Minibinder substitutions against a Variovorax GAF domain-containing protein

The target is a GAF domain-containing protein from Variovorax.

Target sequence: MPAFDHVEWSERIAAVTAEAYGADGISYIERSIGGLLRIVREQIDLEVVFVGEFVEGRRVFRHVVAKDDDAIIEVGQSHELDKTVCQRIVDGRMPNVMESVARVRTQYGLPPVCEVLGAHIGVPVRFADGGLYGVLCGFSLEPRDHLCDRDVRRMEMAANAAARLIAQARGLDVDVPAEALN

Starting binder sequence: MLSKKEKLFLAINFHDQLKLAFGFEEDDEEADELFEELIEKVMKTDDPKELKKILLEFFRKYEEIAERRRR

Folding the sequences together gives this model.
Amino acid sequence: MPAFDHVEWSERIAAVTAEAYGADGISYIERSIGGLLRIVREQIDLEVVFVGEFVEGRRVFRHVVAKDDDAIIEVGQSHELDKTVCQRIVDGRMPNVMESVARVRTQYGLPPVCEVLGAHIGVPVRFADGGLYGVLCGFSLEPRDHLCDRDVRRMEMAANAAARLIAQARGLDVDVPAEALN
Amino acid sequence: MLSKKEKLFLAINFHDQLKLAFGFEEDDEEADELFEELIEKVMKTDDPKELKKILLEFFRKYEEIAERRRR
């Protein structure tokens, strides 16, 4: 298990507190989503983790965390949704975990550009009302055979947390008890 | 001064991050009991310095659960 850094968490708590009192909520939400992605990327041990929004027939990269400085993808880039692994995972055509996308690309009708993808894991990002925001995915350029059901559950936890942060940024209802608001 | 919504938002995000970081399952009963206590304490304070102290206190409580499970 990766070492847990108490100093880093103390700094995160201080930042969250300072942001609540002195900065705009977007900065807080961006850092919080980034933190979730960094945690889950380390836990599943893949090169890149991202949140993608499904909007107007495209998948748009909204948040990206990479093991090193080169994430291969950039925030704001988009691709036609029907040509993505992401859509196939969400609609159930592909499993959550793939050892190598390249090896199954033709089987799932993916475009040639997907030959660069090795290991891939993905889960939907859904709001509390069931509405689909998009995906939380991780990938590496090399095949990997270590991903399992526990990794899917970790990704699902991160996806649910991210959805709550995104909903709050949009002023949407969050799934909390009404009495906690009184 | 923090609104009720802001306090709840901070508590939810704090809980989500720690459950993920410490490897707890989504429906972990001990963690959810801590969350209920956290909410009660956070909703009773308007002072950001006091809020920070509460969050640091509860960070240790989540950590203690994780440490006990590792033994």

All structures and binding effects described here are computed predictions, not measurements.

The first variant combines L2K and K4A. In the starting binder, loop residue L2 rests on target A20 and Y21, and K4 in helix 1 lies against target L181. It is predicted to bind far worse than the start, and no reliable binding arrangement emerges. Putting a charge on the nonpolar A20/Y21 patch may be costly, though shortening K4 could contribute.

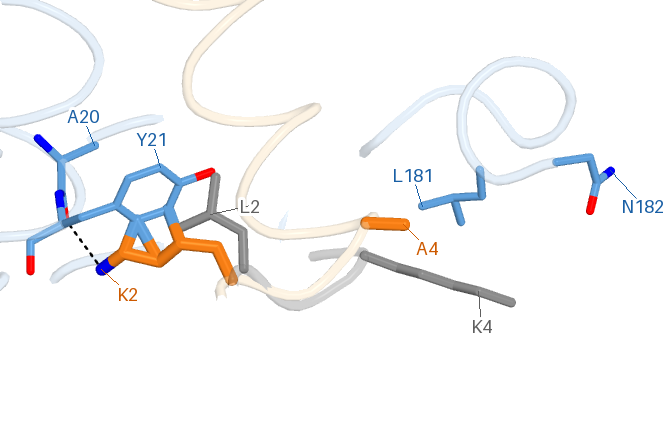
L2K and K4A near target A20, Y21 and L181, with old side chains gray, new ones orange and target residues blue. Only one of the repeated predictions is pictured each time, with dashes for its possible hydrogen bonds; the text counts only contacts that most of the models share.

F24W and K52D are also made on the start. The backbone of loop residue F24 hydrogen-bonds to target R154, while K52 in helix 3 grazes target I13, A14 and T17. Predicted affinity is much lower. D52 gains a hydrogen bond to target T17, but W24 only brushes target M157, and binder positions 19, 20 and 24 lose their backbone bonds to R154. The bulkier ring may disturb the loop, but its effect cannot be separated from that of D52.

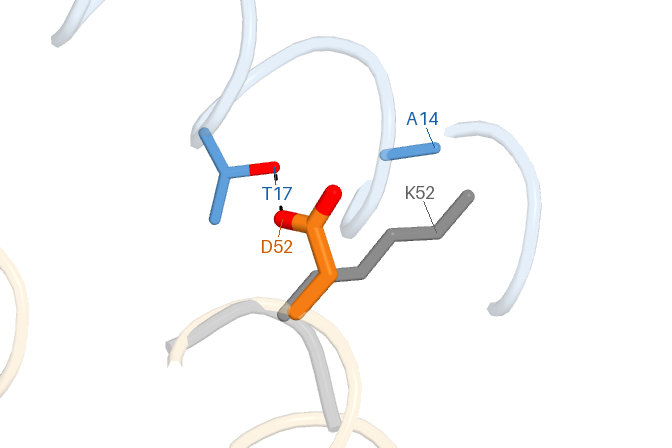
K52D beside target A14 and T17.

N13F is paired with L55M. Binder N13, in helix 1, hydrogen-bonds to target Y28 and S32, and L55, in helix 3, sits against target I13. This variant is predicted to bind far worse, with no dependable placement on the target. Phenylalanine cannot replace the amide's hydrogen bonds and needs more room, making it the likelier cause.

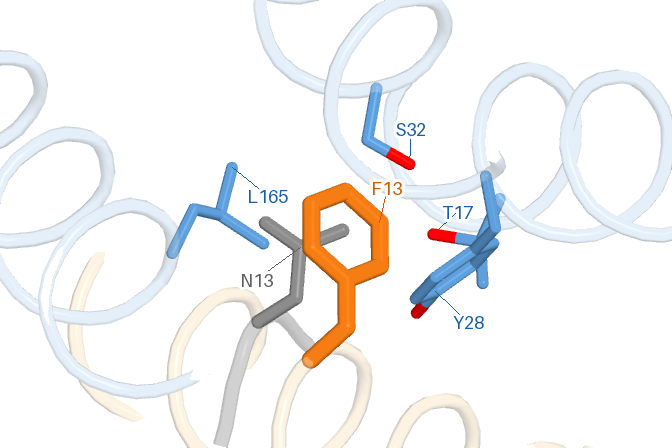
N13F among target T17, Y28, S32 and L165.

I12K and E36K both introduce lysine. I12, in helix 1, makes only glancing contact with target R164 and V176, and E36, in helix 2, has no lasting target contact. Predicted affinity is higher, and this variant becomes the running best. K12 lies along target R164, while K36 has no steady partner. Lysine's long hydrocarbon stem may pack well enough to offset the neighboring positive charges, but the contacts do not settle which substitution helps.

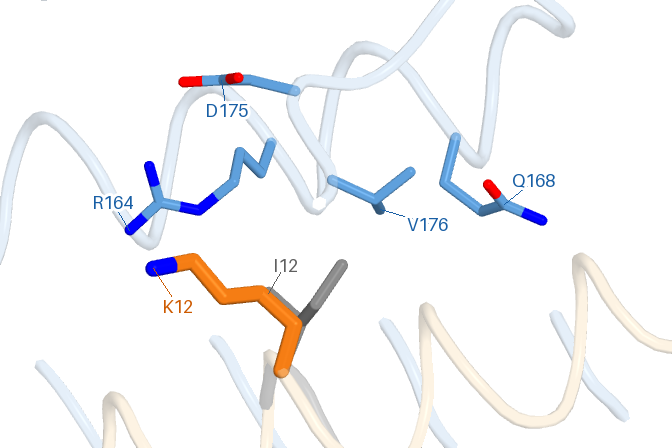
I12K near target R164, Q168, D175 and V176.

On this background, K52E and E63R swap charges in helix 3, where K52 skims target A14 and E63 rests on target H6. Predicted affinity is essentially unchanged, and neither is kept. E52 settles against A14 and R63 hydrogen-bonds to H6, while binder K19 and L20 lose their backbone bonds to target R154. Either gains and losses cancel or these contacts matter little.

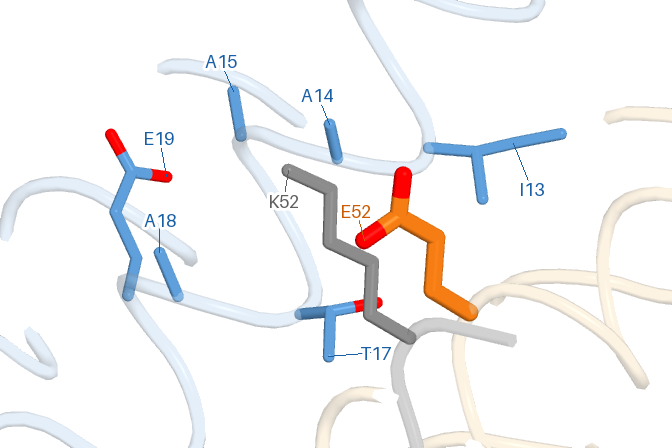
K52E beside target I13, A14 and T17.

F9R and D16N alter helix 1. Binder F9 nestles among target Y28, L165, Q168 and V174, and D16 touches target A161 and forms a salt bridge with target R164. The pair is predicted to bind much worse than the running best, and the model cannot place it with confidence. Either change could be responsible: one puts a charge into a largely nonpolar site, and the other removes the charge that pairs with R164.

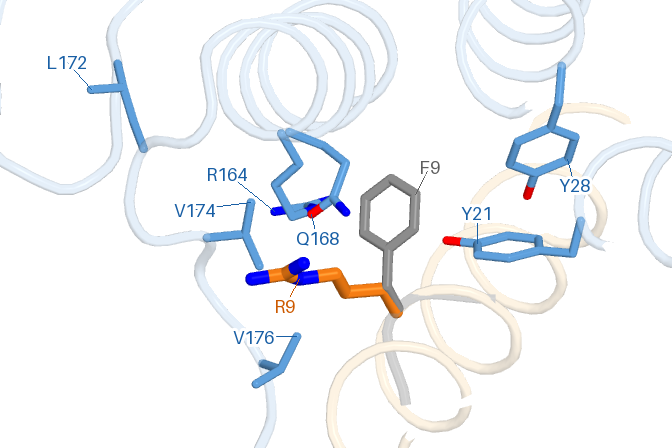
F9R near target Y28, R164, Q168 and V174, with the variant overlaid on the earlier design's pose.

Another variant carries Q17H and F22I. Binder Q17 leans on target L36, while F22, at the end of helix 1, has no consistent partner in the running best. Predicted affinity is lower. H17 reaches target W9, G35, L36 and I39 and hydrogen-bonds to target R12 and the S32 backbone, and I22 meets target F4. However, binder L20 loses contact with L36, and both K19 and L20 lose their backbone bonds to target R154. The rigid ring may crowd its neighbor, so added contacts need not mean a better fit.

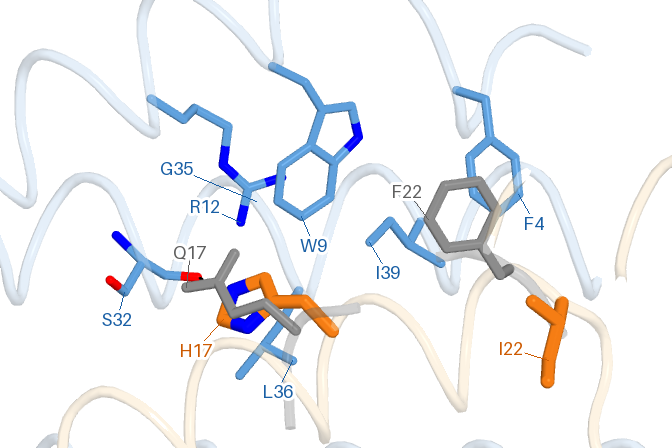
Q17H and F22I with target F4, W9, R12, S32, L36 and I39.

L10Q and F22Q make helix 1 more polar. Binder L10 lies against target Y28, and F22 has no steady contact. This variant is predicted to bind far worse. Neither glutamine finds a lasting partner, and the binder shifts, losing its L2 contact with target Y21, its K12 contact with target R164 and its N13 bond to target S32. The hydrophobic side chains may help seat the helix or support the binder's own fold.

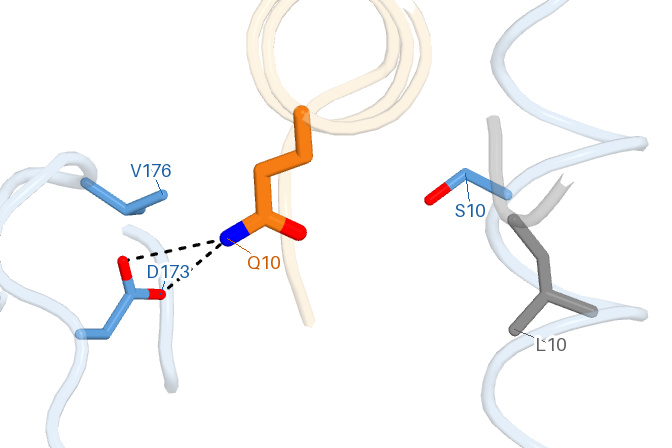
L10Q with target S10, D173 and V176, with the old binder overlaid on the new pose.

L10I and E26N replace the binder leucine on target Y28 and a loop glutamate resting on target M157. Predicted affinity falls sharply. I10 only grazes target T17, A20 and Y28, N26 keeps the M157 contact, and binder K19, L20 and F24 lose their backbone bonds to target R154. Position 10 may need leucine's shape as well as its hydrophobicity, although the lost charge at 26 could also matter.

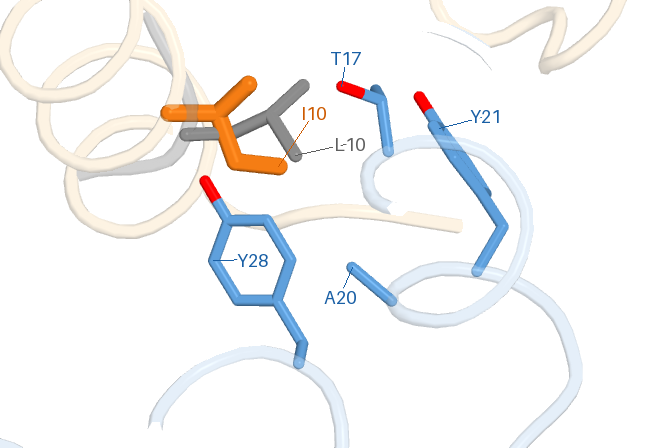
L10I among target T17, A20, Y21 and Y28.

K19R and A21L sit near the end of helix 1, where the K19 backbone bonds to target R154 and A21 touches target I39. The variant is predicted to bind worse. L21 extends to target F4 and W9 and makes a backbone hydrogen bond to target Q43. R19 comes close to target R164, while the R154 backbone bonds and the binder E26 contact with target M157 disappear. Repulsion between the arginines may outweigh the added packing.

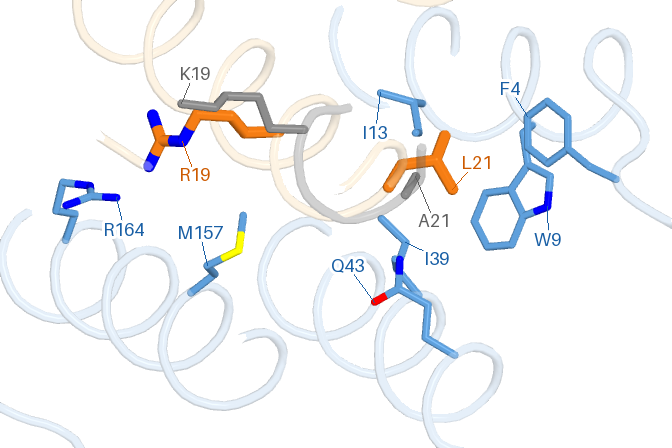
A21L and K19R with target F4, W9, I39, Q43, M157 and R164.

A21L is then combined with L8I. Binder L8, in helix 1, rests on target A180 and L181, and A21 on target I39. Predicted affinity stays about level, so the running best stands. I8 keeps both contacts and adds target V176, and L21 again reaches target F4, W9 and Q43. Both sites seem to accept these aliphatic replacements, which points to K19R as the likelier problem in the previous variant.

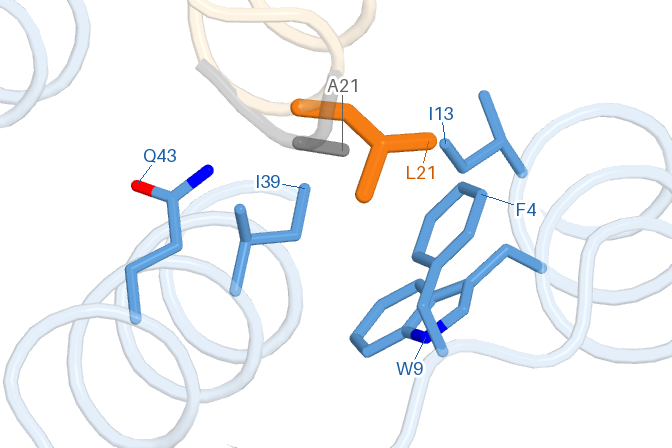
A21L among target F4, W9, I13, I39 and Q43.

F9L is paired with K52E. Binder F9 contacts target Y28, L165, Q168 and V174, while K52 only brushes target A14. This variant is predicted to bind better and becomes the running best, retaining I12K and E36K. L9 keeps Q168 and V174, and E52 lies against target A14 and T17. Binder K5 gains a salt bridge with target D173, K12 reaches target P177, and N13 meets L165 while losing its bond to target S32. Since K52E gave no net gain alongside E63R, the smaller nonpolar residue at 9 may be letting helix 1 settle more favorably, but no variant isolates it.

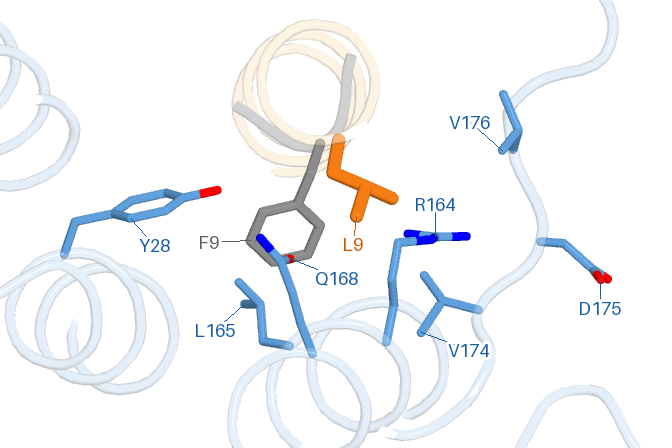
F9L near target Y28, L165, Q168 and V174.

N13W and L56N are made on the new running best. Binder N13 now hydrogen-bonds to target Y28 and Q168 and touches L165, while L56 in helix 3 covers target S10 and I13. Predicted affinity is far lower, and no trustworthy complex is found. As with N13F, a large ring probably suits this polar position poorly, and L56N also removes a hydrophobic partner for target I13.

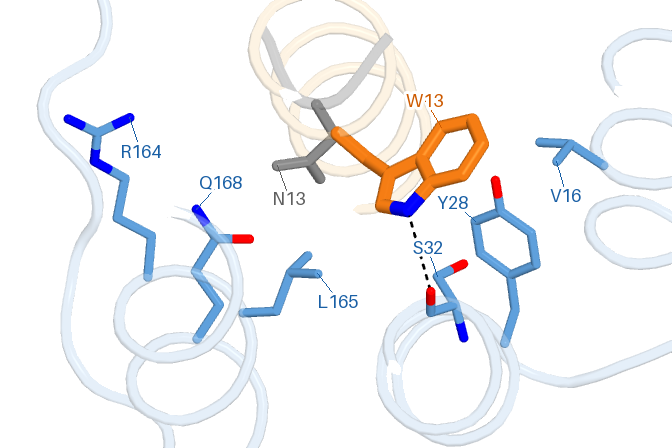
N13W among target Y28, S32, L165 and Q168.

L2V and L20N replace two binder leucines. L2 rests on target A20 and Y21, while L20, in helix 1, fits among target L36, I39, R154 and A158 and bonds through its backbone to target Q43. The variant is predicted to bind much worse, and its position on the target is uncertain. A polar amide is probably a poor filler for the largely hydrophobic site around L20, and valine may lack the reach of L2.

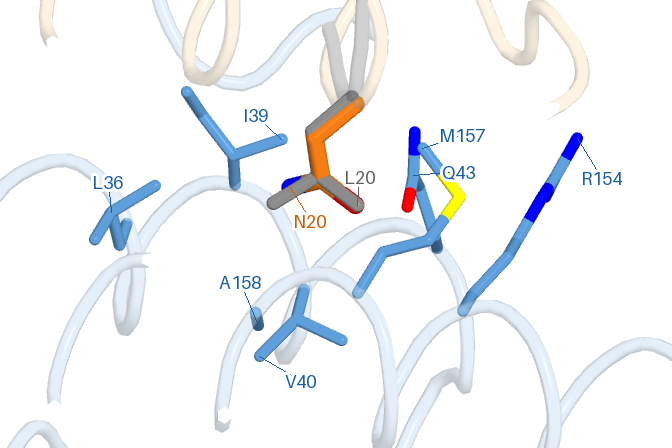
L20N near target L36, I39, Q43, R154 and A158, with the variant superposed on the earlier design's pose.

L51M and L55M change helix 3, where binder L51 touches target T17 and L55 touches target I13. The variant is predicted to bind about as well as the running best and is not kept. Both methionines preserve those contacts, and M51 also reaches target Y21. A flexible nonpolar chain appears adequate here, which strengthens the case against N13F in the earlier pairing with L55M.

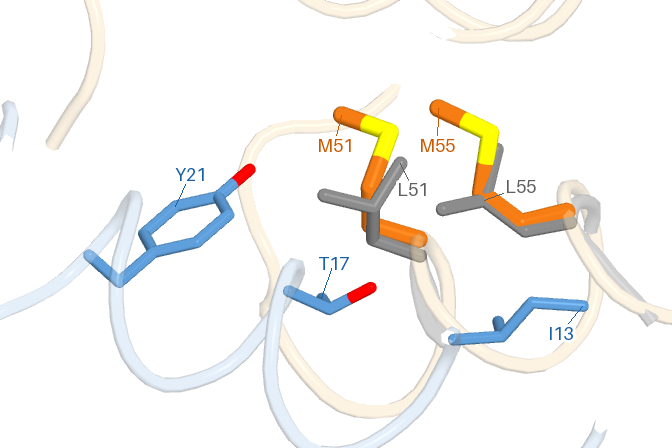
L51M and L55M beside target I13, T17 and Y21.

P48W and E52W put tryptophans into helix 3. Binder P48 sits against target Y21, and E52 against target A14 and T17. Predicted affinity is much lower. The binder adopts a different pose, with W48 finding no steady partner and W52 lying on target R38, I39 and E42. The two large rings probably cannot fit where this helix originally meets the target.

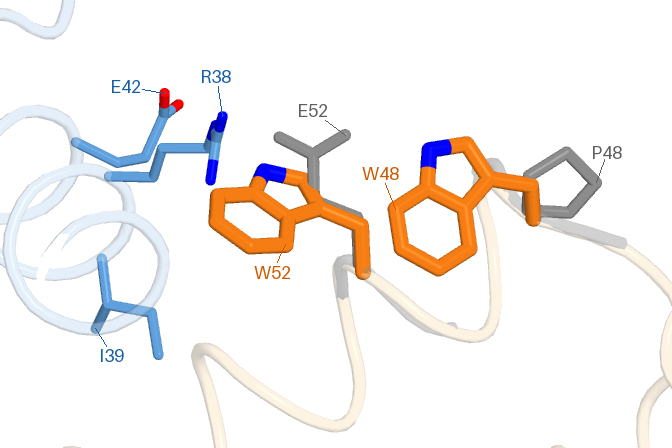
E52W and P48W with target R38, I39 and E42, with the old binder superposed on the new pose.

The best design overall carries F9L, I12K, E36K and K52E. It is predicted to bind far better than the start, and its interface is modelled with confidence.

Final binder sequence: MLSKKEKLLLAKNFHDQLKLAFGFEEDDEEADELFKELIEKVMKTDDPKELEKILLEFFRKYEEIAERRRR

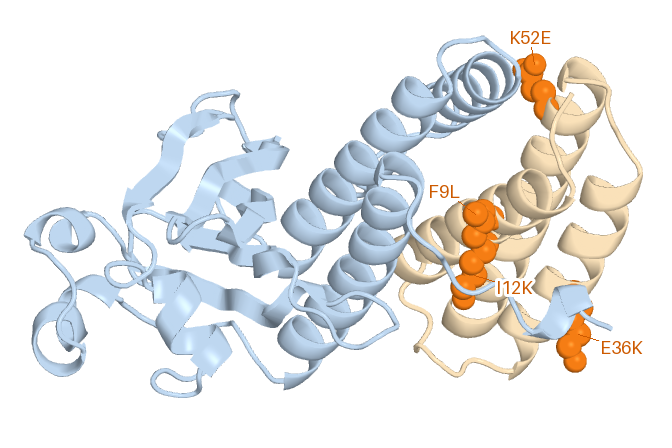
The whole final complex, with the target pale blue, the binder pale orange and side chains that differ from the start as orange spheres.

Because substitutions come in pairs, preferences at single positions remain inferences. The predictions favor a mostly aliphatic helix 1, with binder L20 among target L36, I39 and A158, L9 against target Q168 and V174, and leucine retained at 10. They also favor leucine at loop position 2, on target A20 and Y21. Among these, binder N13 supplies a small hydrogen-bonding side chain for target Y28 and Q168, and Q17 a flexible one for target R12. Binder D16, K5 and E25 form salt bridges with target R164, D173 and R153, respectively, and lysine at 12 is accommodated beside R164.

On helix 3, the predictions favor nonpolar binder residues at 55, 56 and 59 over target I13, with glutamate accepted at 52 beside target A14 and T17. Isoleucine at 8, leucine at 21 and methionine at 51 and 55 appear tolerated without net gain. They disfavor aromatic rings at 13, tryptophans together at 48 and 52, polar or charged replacements at 2, 9, 10, 20 and 56, and probably arginine at 19 near target R164.